# Side-chain changes in a nanobody against a MIP18 family-like protein

The target is a MIP18 family-like domain-containing protein from Chloroflexota, and the sequence used may be just one domain of it. The site is made mostly of loops, including an acidic and hydrophobic stretch near the start of the chain and an aromatic-rich tail at its end.

Target sequence: MEQVKTEDGLREALRAVIDPEIGMNVVELGLIRGIEIEPDRGHIIMIMTTPFCPYAPALLEQSRRTSQEYLGVPTTIEMGLEMWDPSMMEEGAADDWGLF

The starting binder was a 125-residue nanobody (VHH): EVQLVESGGGLVQPGGSLRLSCAASGFTFSSGRMAWFRQAPGKEREGVSGIIWAIGFAYYADSVKGRFTISSDNAKNTVYLQMNSLRPEDTAVYYCARREPTDDPGTGEEAYDYWGKGTLVTVSS

Computed backbone of the complex, before any changes:
């Protein structure tokens, strides 16, 4: 019996991917902007918190790989065009703050 | 070598203001986090305010919100803590600390890699 793969399940898997610049995961930061799931492929649209993030190539590849492991099919990723803003963070991530 | 040097501490009356500075060197000044911690006599060190450098996101302990403001001047490699409406309970040694970029974040003071020597703030009549 095949496990159903969903957008929500994919987002949960991606919480393992940490933005080293911020120290928060890519989902709670709101960096995952688009998810396309098809029976034979997946595609992810992702942004960075800054336009010159030195960790961008590693974050993109780590996110792609993590998504592909969850989906079980070839998965691609592209950098989106949106400029990141703190309002894109998940509600509650900022409220809990574990900041210190 | 990372170095953090606090200054600006002193004696101030309740209701007064004071500005602390943390001169920083030895790292890329637009990465990781900087924070202010404080330790009052007989108490555990506690977080006061911090900034996530890359995005300029500032945060504060509830006890200082609305009274303290963290800021930075990247041209001077310096982080500031503006302390207004000071109270006797703000009396403490204030420390500047830096947290390097990491994909394995912790919480609290144990997550901070480098610390200054501290600067004493006394709020008293």
């Amino acid at each position: 019996m095949e496990q159903v793969k969903t957008e929500d399940g994919l987002r949960e898997a991606l919480r393992a991917v940490i933005d080293p610049e911020i120290g928060m995961n890519v989902v709670e930061l709101g960096l995952i902007r688009g998810i396309e799931i098809e029976p034979d492929r997946g595609h992810i649209i992702m942004i960075m918190t800054t336009p010159f993030c030195p960790y961008a190539p590693a974050l993109l590849e780590q996110s792609r790989r993590t998504s592909q492991e969850y989906l079980g099919v070839p998965t691609t990723i592209e950098m989106g065009l949106e400029m990141w803003d703190p309002s894109m963070m998940e509600e509650g991530a900022a409220d809990d703050w574990g900041l210190f | 070598e990372v170095q953090l040097v606090e200054s600006g501490g002193g004696l101030v009356q309740p209701g007064g203001s004071l500005r602390l500075s943390c001169a920083a060197s030895g790292f890329t000044f637009s990465s990781g986090r900087m924070a202010w911690f404080r330790q009052a006599p007989g108490k555990e060190r506690e977080g006061v305010s911090g900034i996530i450098w890359a995005i300029g996101f500032a945060y504060y302990a509830d006890s200082v919100k609305g009274r303290f403001t963290i800021s930075s001047d990247n041209a001077k490699n310096t982080v500031y803590l503006q302390m207004n409406s000071l109270r006797p309970e703000d009396t403490a040694v204030y420390y500047c600390a830096r947290r390097e970029p990491t994909d394995d974040p912790g919480t609290g003071e144990e997550a901070y890699d480098y610390w200054g020597k501290g600067t004493l703030v006394t709020v008293s009549s």

Numbering is sequential along each chain and follows no antibody scheme. All structures here were computed, and every outcome comes from predictions about the interface, with no affinity measured.

In the starting model, the nanobody's CDR2 and CDR3 reached both the target's Ile18–Gly23 loop and its tail. Binder Arg33, in CDR1, linked the two regions by hydrogen bonding to the backbones of target Ile22 and Leu99. Each variant was made from the working design, meaning the best so far, and compared with it. All substitutions are in the binder.

## CDR2 and CDR3 against the loop and tail

The first variant combined Thr102Val and Pro105Arg in CDR3. Thr102 had a backbone-to-backbone hydrogen bond with target Pro20, while Pro105 rested against target Ile18 and Gly23. The pair was predicted to impair binding, and the model could not place the nanobody with confidence. Valine keeps the backbone groups that made the bond, so the contact list offers no simple explanation, and neither substitution could be blamed individually.

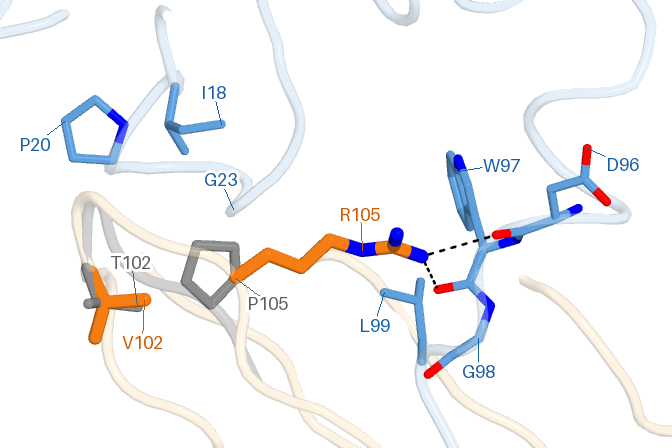
Pro105Arg and Thr102Val near target Ile18, Pro20 and Gly23, with old side chains in gray, new ones in orange and target residues in blue. Each close-up shows one of several predicted models, with close polar atoms joined by dashes; the discussion ignores those that don't recur across predictions.

Tyr59Asp and Gly108Asn both faced the tail. Tyr59, in CDR2, lay against target Leu99 and Phe100 and hydrogen bonded to the Leu99 backbone, and Gly108, in CDR3, paired its backbone with that of Phe100. This variant was predicted to bind worse, with no reliable docking. Aspartate would replace a broad ring with a short, charged group beside hydrophobic residues, and asparagine might crowd a close backbone approach.

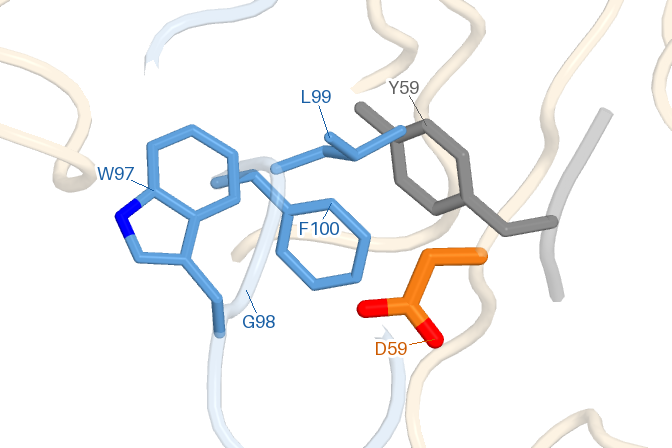
Tyr59Asp beside target Trp97, Gly98, Leu99 and Phe100.

Within CDR2, Ile52Phe was paired with Phe57Leu. Ile52 touched target Ile22, whereas Phe57 had no consistent partner. Predicted binding was impaired and the complex became uncertain. A phenyl ring may have been too large for the space at 52, although the ring removed from 57 could also have mattered.

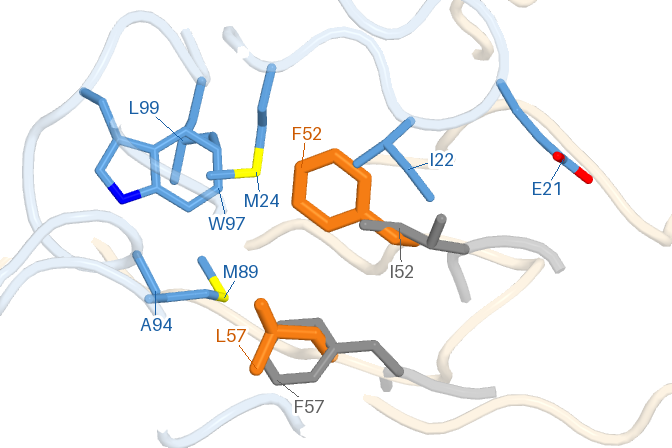
Ile52Phe and Phe57Leu, with target residues including Ile22, Trp97 and Leu99.

Ala54Val was tried alone, at a CDR2 position whose methyl group sat against target Glu21. Predicted binding was essentially unchanged. The valine only grazed target Glu21, Ile22 and Thr50, suggesting that this arrangement had room for the extra carbons but gained little from them. The working design kept alanine.

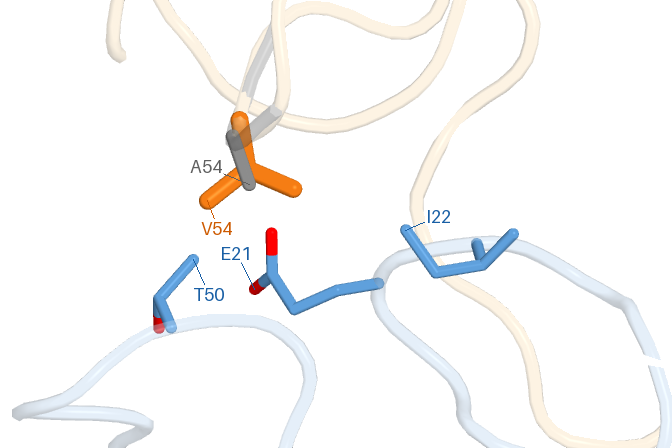
Ala54Val next to target Glu21, Ile22 and Thr50.

Pro101Tyr and Thr107Val changed two lightly engaged CDR3 residues. Pro101 brushed target Pro20, Glu21 and Tyr55, and Thr107 brushed target Gly98 and Phe100. The variant was predicted to bind worse and had no dependable placement. Such faint contacts do not explain the loss, but removing a proline or a hydroxyl could have altered the shape of CDR3.

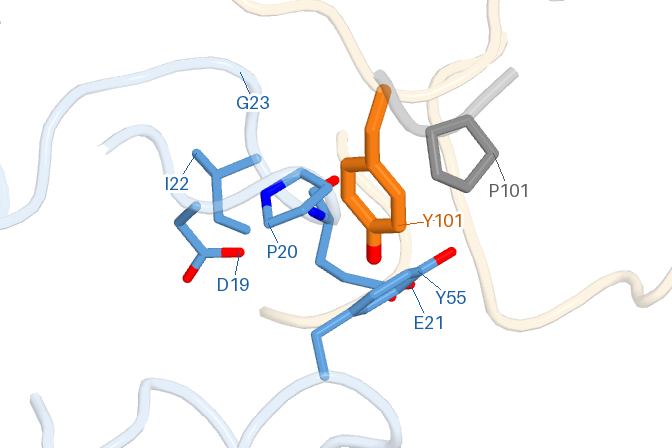
Pro101Tyr laid onto the earlier design's pose, near target Pro20, Glu21 and Tyr55.

Next came Tyr59Arg with Pro101Met, replacing the ring against target Leu99 and Phe100 and the proline near target Pro20. These substitutions were predicted to impair binding, leaving the orientation unresolved. Both new side chains are long and flexible. Arginine, like aspartate before it, may have been a poor substitute for an aromatic face, and methionine would not restrain the backbone as proline does.

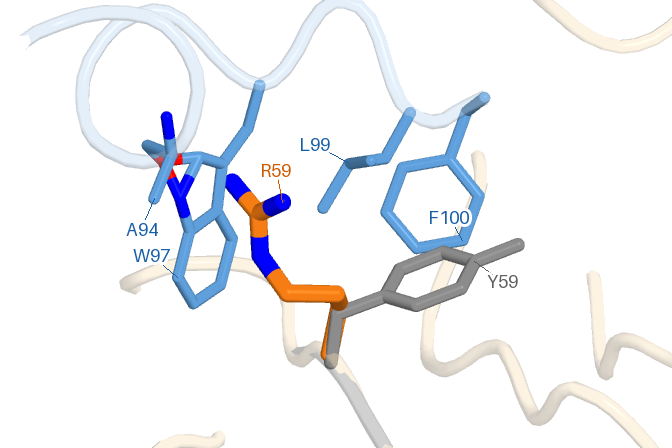
Tyr59Arg laid onto the earlier design's pose, beside target Trp97, Leu99 and Phe100.

Ile55Phe and Gly108Ile added bulk at separate places. Ile55, in CDR2, nestled against target Ile22, Thr49 and Trp84, while Gly108 made the backbone bond to target Phe100. The prediction was for worse binding, without a trustworthy complex. Extra hydrophobic surface helps only where it fits, and either position may already have been full.

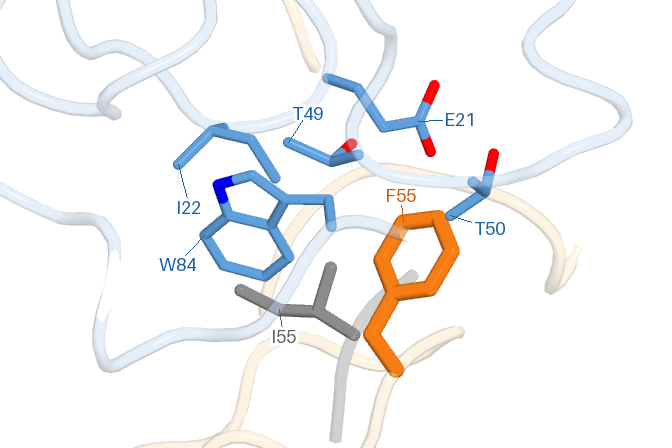
Ile55Phe laid onto the earlier design's pose, among target Ile22, Thr49 and Trp84.

Ile52Asn and Thr102Leu altered the residues touching target Ile22 and bonded to target Pro20, respectively. Together they were predicted to impair binding, and no convincing docking emerged. Asparagine would put a polar amide against a hydrocarbon side chain, which is one plausible cost. The leucine's effect could not be separated from it.

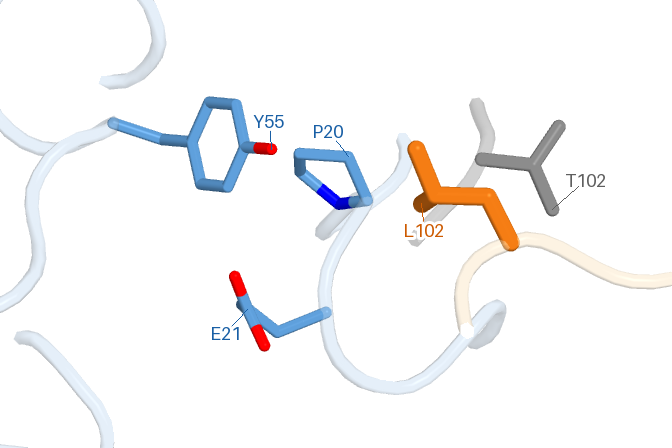
Thr102Leu near target Pro20, Glu21 and Tyr55.

## The middle of CDR3 and position 54

Asp103Pro was combined with Pro105Arg. Both original residues touched target Ile18, and Pro105 also met target Gly23. This variant was predicted to improve binding and became the working design.

The nanobody shifted on the target. Arg105 formed a salt bridge with target Glu28, and Pro103 lightly touched target Gly23. In CDR1, Ser31 now leaned against target Glu21 and Gly32 made a backbone-to-backbone hydrogen bond with it. Binder Arg33 exchanged its bonds to target Ile22 and Leu99 for one to the Asp96 backbone, and binder Ile55 left target Ile22.

Trading an acidic residue for a basic one probably suited this acidic target, and the new proline may have reshaped CDR3. Since Pro105Arg had also appeared in the first variant, its effect seemed to depend on the accompanying substitution.

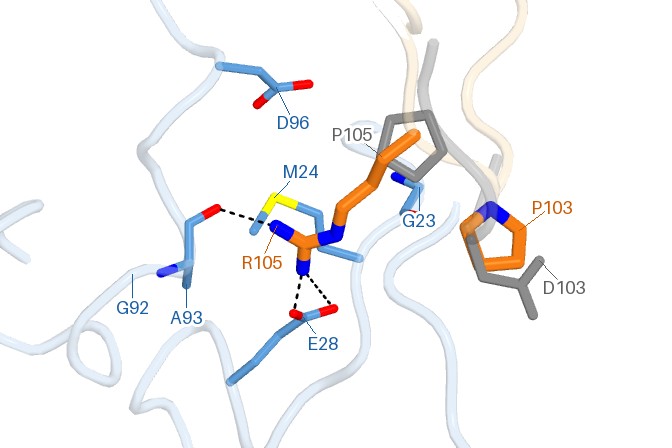
Asp103Pro and Pro105Arg near target Gly23, Glu28 and Asp96, with the old binder laid onto the new pose.

Ala54Val was then repeated in this background, where the alanine still contacted target Glu21. This time it was predicted to bind far worse, and the model no longer settled on an arrangement. With CDR1 now also engaging Glu21, the shift may have removed the space that previously accommodated valine. Tolerance in one pose did not carry over to the other.

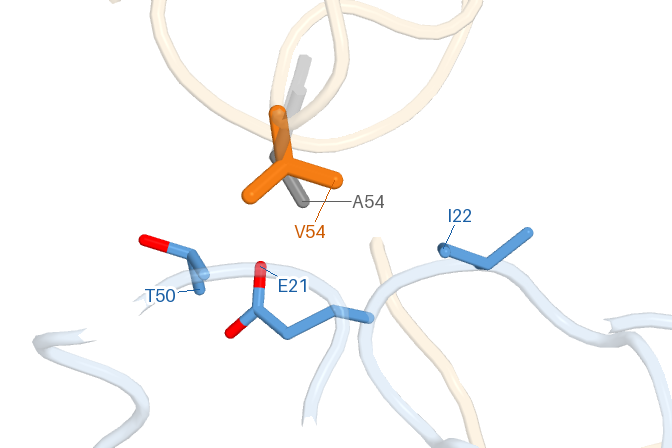
Ala54Val in the new working design, beside target Glu21, Ile22 and Thr50.

Thr102Val also returned, now alone. Since the shift, Thr102 had only a glancing contact with target Gly23. The substitution was predicted to improve binding and was carried forward. Valine made the same faint contact, so the contacts do not account for the gain. It has nearly the shape of threonine, with a methyl replacing the hydroxyl, and may have favored the loop's bound conformation.

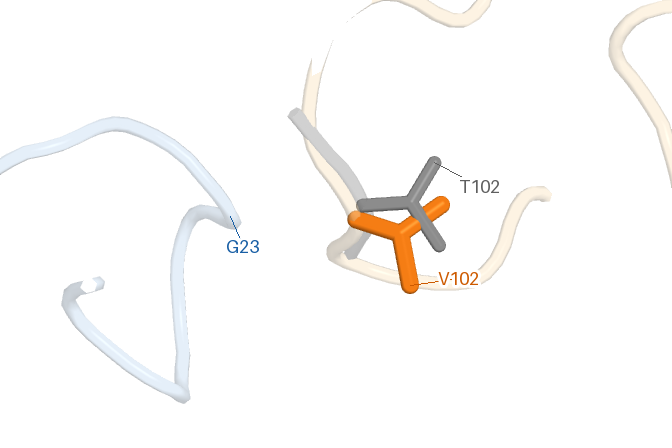
Thr102Val next to target Gly23.

## The aromatic tail and the surrounding CDR residues

Tyr59Trp was tested with Arg105Lys. At this stage Tyr59 lay against target Gly98 and Phe100, and Arg105 had no steady target contact, despite its earlier salt bridge. The variant was predicted to bind better, so both substitutions entered the working design.

Trp59 spread across target Gly98, Leu99 and Phe100 and hydrogen bonded to the Gly98 backbone. Lys105 had no lasting partner. In CDR1, Thr28 gained packing and a hydrogen bond with target Tyr55 as binder Phe29 lost contact with it, and binder Arg33 lost its bond to the backbone of target Asp96. The indole, with its larger face and NH donor, is the likelier source of the gain, but it was never tested alone.

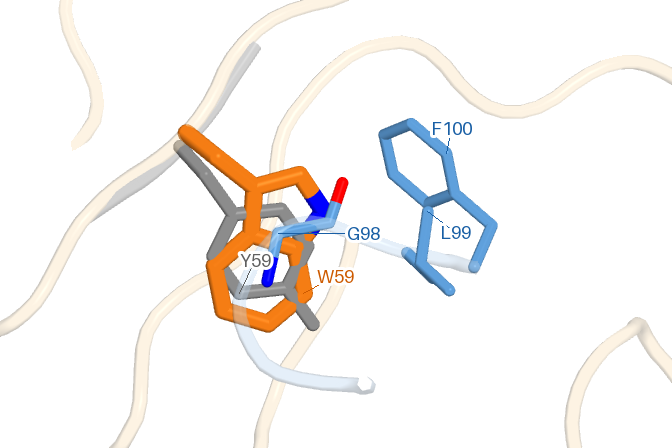
Tyr59Trp against target Gly98, Leu99 and Phe100.

Ala54Arg and Phe57Asn replaced the methyl beside target Glu21 and a ring that now contacted target Trp97. They were predicted to impair binding severely, and the complex could not be modelled reliably. A nearby glutamate might seem to invite arginine, but the valine result suggested little room at 54. Asparagine would also give up the aromatic contact at 57.

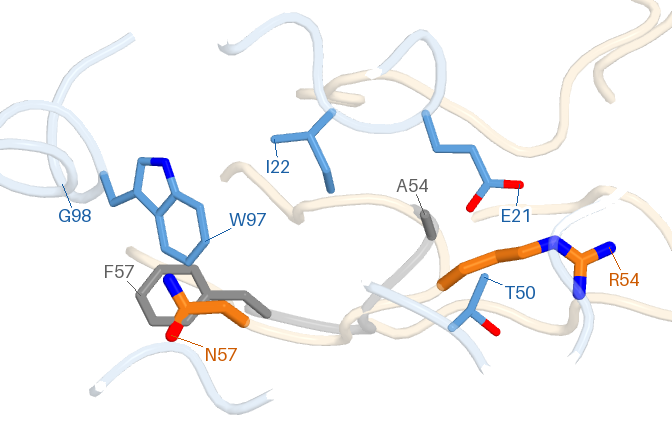
Ala54Arg and Phe57Asn, with target residues including Glu21, Ile22 and Trp97.

Ile52Leu came with Gly108Leu. Ile52 now sat against target Trp97, and Gly108 retained its backbone bond to target Phe100. Much worse binding was predicted, with no well-defined placement. Leucine branches differently from isoleucine and could have disturbed the fit. At 108, any side chain might obstruct the backbone pairing, an idea consistent with the asparagine and isoleucine variants, though each had a second substitution.

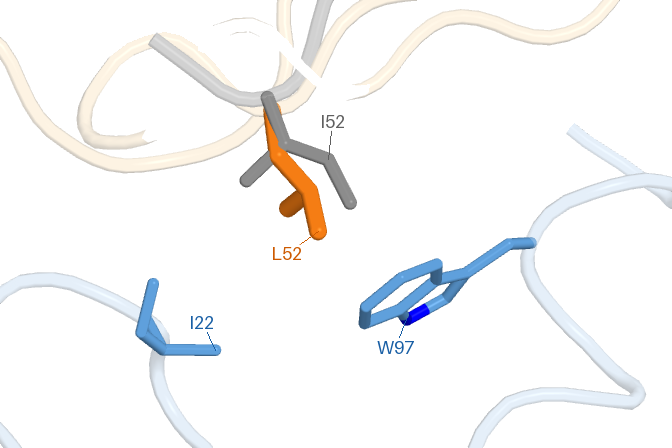
Ile52Leu near target Ile22 and Trp97.

Ala54Ile was paired with the reversion Val102Thr, changing the residues beside target Glu21 and Gly23. This variant was predicted to bind far worse. Ile54 still touched Glu21 and Thr102 still skimmed Gly23, but binder Thr28 lost its hold on target Tyr55 and binder Ser31 left target Glu21. Binder Tyr112 gained a contact with target Phe100. The larger residue at 54 may have displaced CDR1, while the reversion undid an earlier gain.

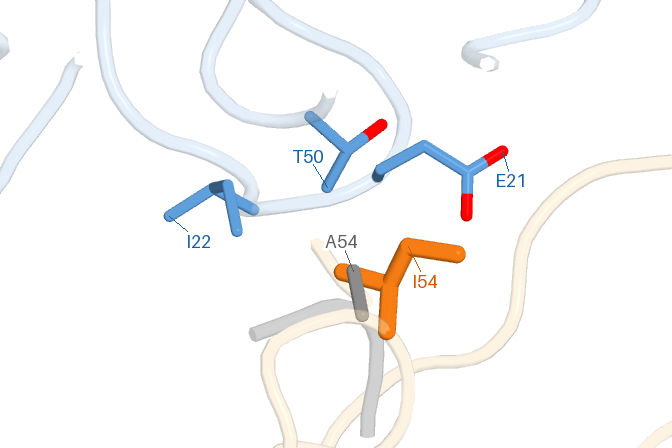
Ala54Ile beside target Glu21, Ile22 and Thr50.

Arg33Gly and Trp59Tyr both involved the target's C-terminal stretch. Arg33 was by now in a salt bridge with target Asp96, and Trp59 covered target Gly98 through Phe100. A large loss of binding was predicted, and the docking was uncertain. Glycine removes the charge pairing entirely, and tyrosine offers a smaller ring. Because tyrosine had served in earlier working designs, losing the arginine may have been the greater cost.

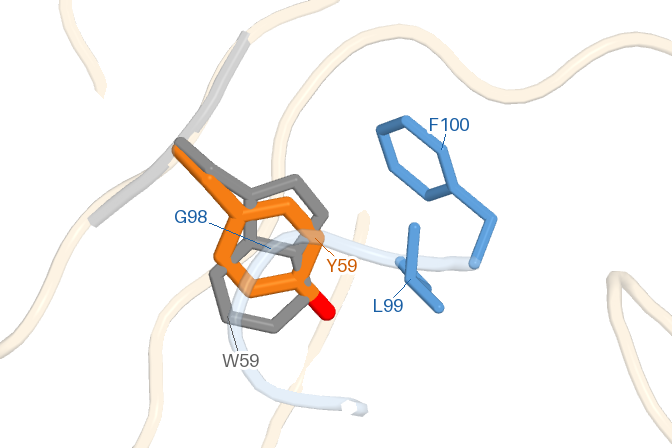
Trp59Tyr laid onto the earlier design's pose, beside target Gly98, Leu99 and Phe100.

Ile52Val and Pro103Trp shortened the side chain against target Trp97 and enlarged one that now rested on target Ile18. The pair was predicted to impair binding sharply, yielding no credible arrangement. Valine could have left a gap, while tryptophan would both add bulk and release the proline's constraint on CDR3.

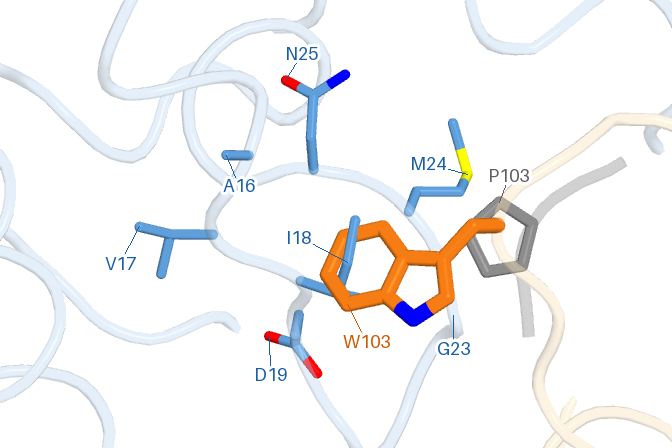
Pro103Trp laid onto the earlier design's pose, near target Ile18, Asp19 and Gly23.

Phe57Leu was combined with Val102His. Phe57 contacted target Trp97, and Val102 just reached target Gly23. This variant was predicted to bind much worse, and its position on the target was unresolved. Leucine keeps the hydrophobicity but loses the flat aromatic face. Histidine is larger and more polar than valine, so either change could have contributed.

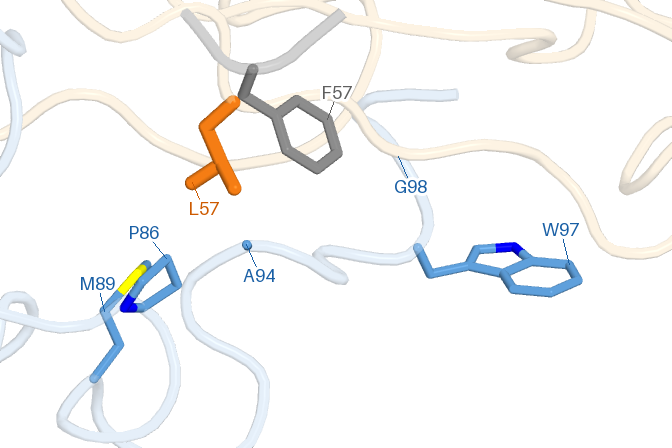
Phe57Leu near target Met89, Ala94 and Trp97.

## What the target wants from a binder

The best design overall carried Tyr59Trp, Thr102Val, Asp103Pro and Pro105Lys relative to the start. It was predicted to bind far better than the starting nanobody, and its interface was modelled with confidence.

Final sequence: EVQLVESGGGLVQPGGSLRLSCAASGFTFSSGRMAWFRQAPGKEREGVSGIIWAIGFAWYADSVKGRFTISSDNAKNTVYLQMNSLRPEDTAVYYCARREPVPDKGTGEEAYDYWGKGTLVTVSS

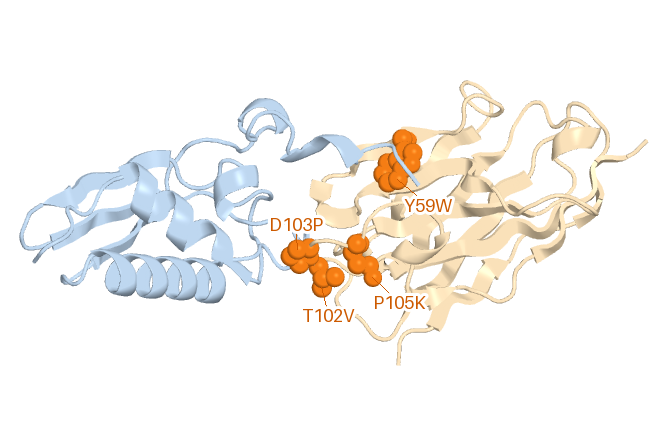
The whole final complex, with the target in pale blue, the binder in pale orange and side chains that differ from the start as orange spheres.

At the target's tail, the predictions favored hydrophobic and aromatic surfaces. Binder Ile52, Ile55 and Phe57 gathered around target Trp97, with Ile55 also reaching target Trp84. Binder Trp59 covered target Gly98 through Phe100, helped by binder Thr107 at Leu99 and framework Phe37 at Phe100. Glycine at binder position 108 kept the backbone pairing with Phe100. Positive charge had a specific partner in target Asp96, which formed salt bridges with binder Arg33 and Arg99.

Along the target's Ile18–Gly23 loop, the predictions favored compact residues. Binder Ser31, Gly32 and Ala54 surrounded target Glu21, binder Pro101 met target Pro20 and Ile22, and binder Pro103 met target Ile18. Nearby, binder Thr28 hydrogen bonded to target Tyr55. Valine was preferred to threonine at binder position 102 in this pose, while Lys105 had no demonstrated role of its own.

The clearest thing to avoid in the final pose was a residue larger than alanine at binder position 54. The predictions also disfavored variants that put a side chain at 108, placed charge at 59, removed the ring at 57, or replaced Arg33, Ile52 or the prolines at 101 and 103. Those warnings came from paired substitutions, so they are less certain for any single position.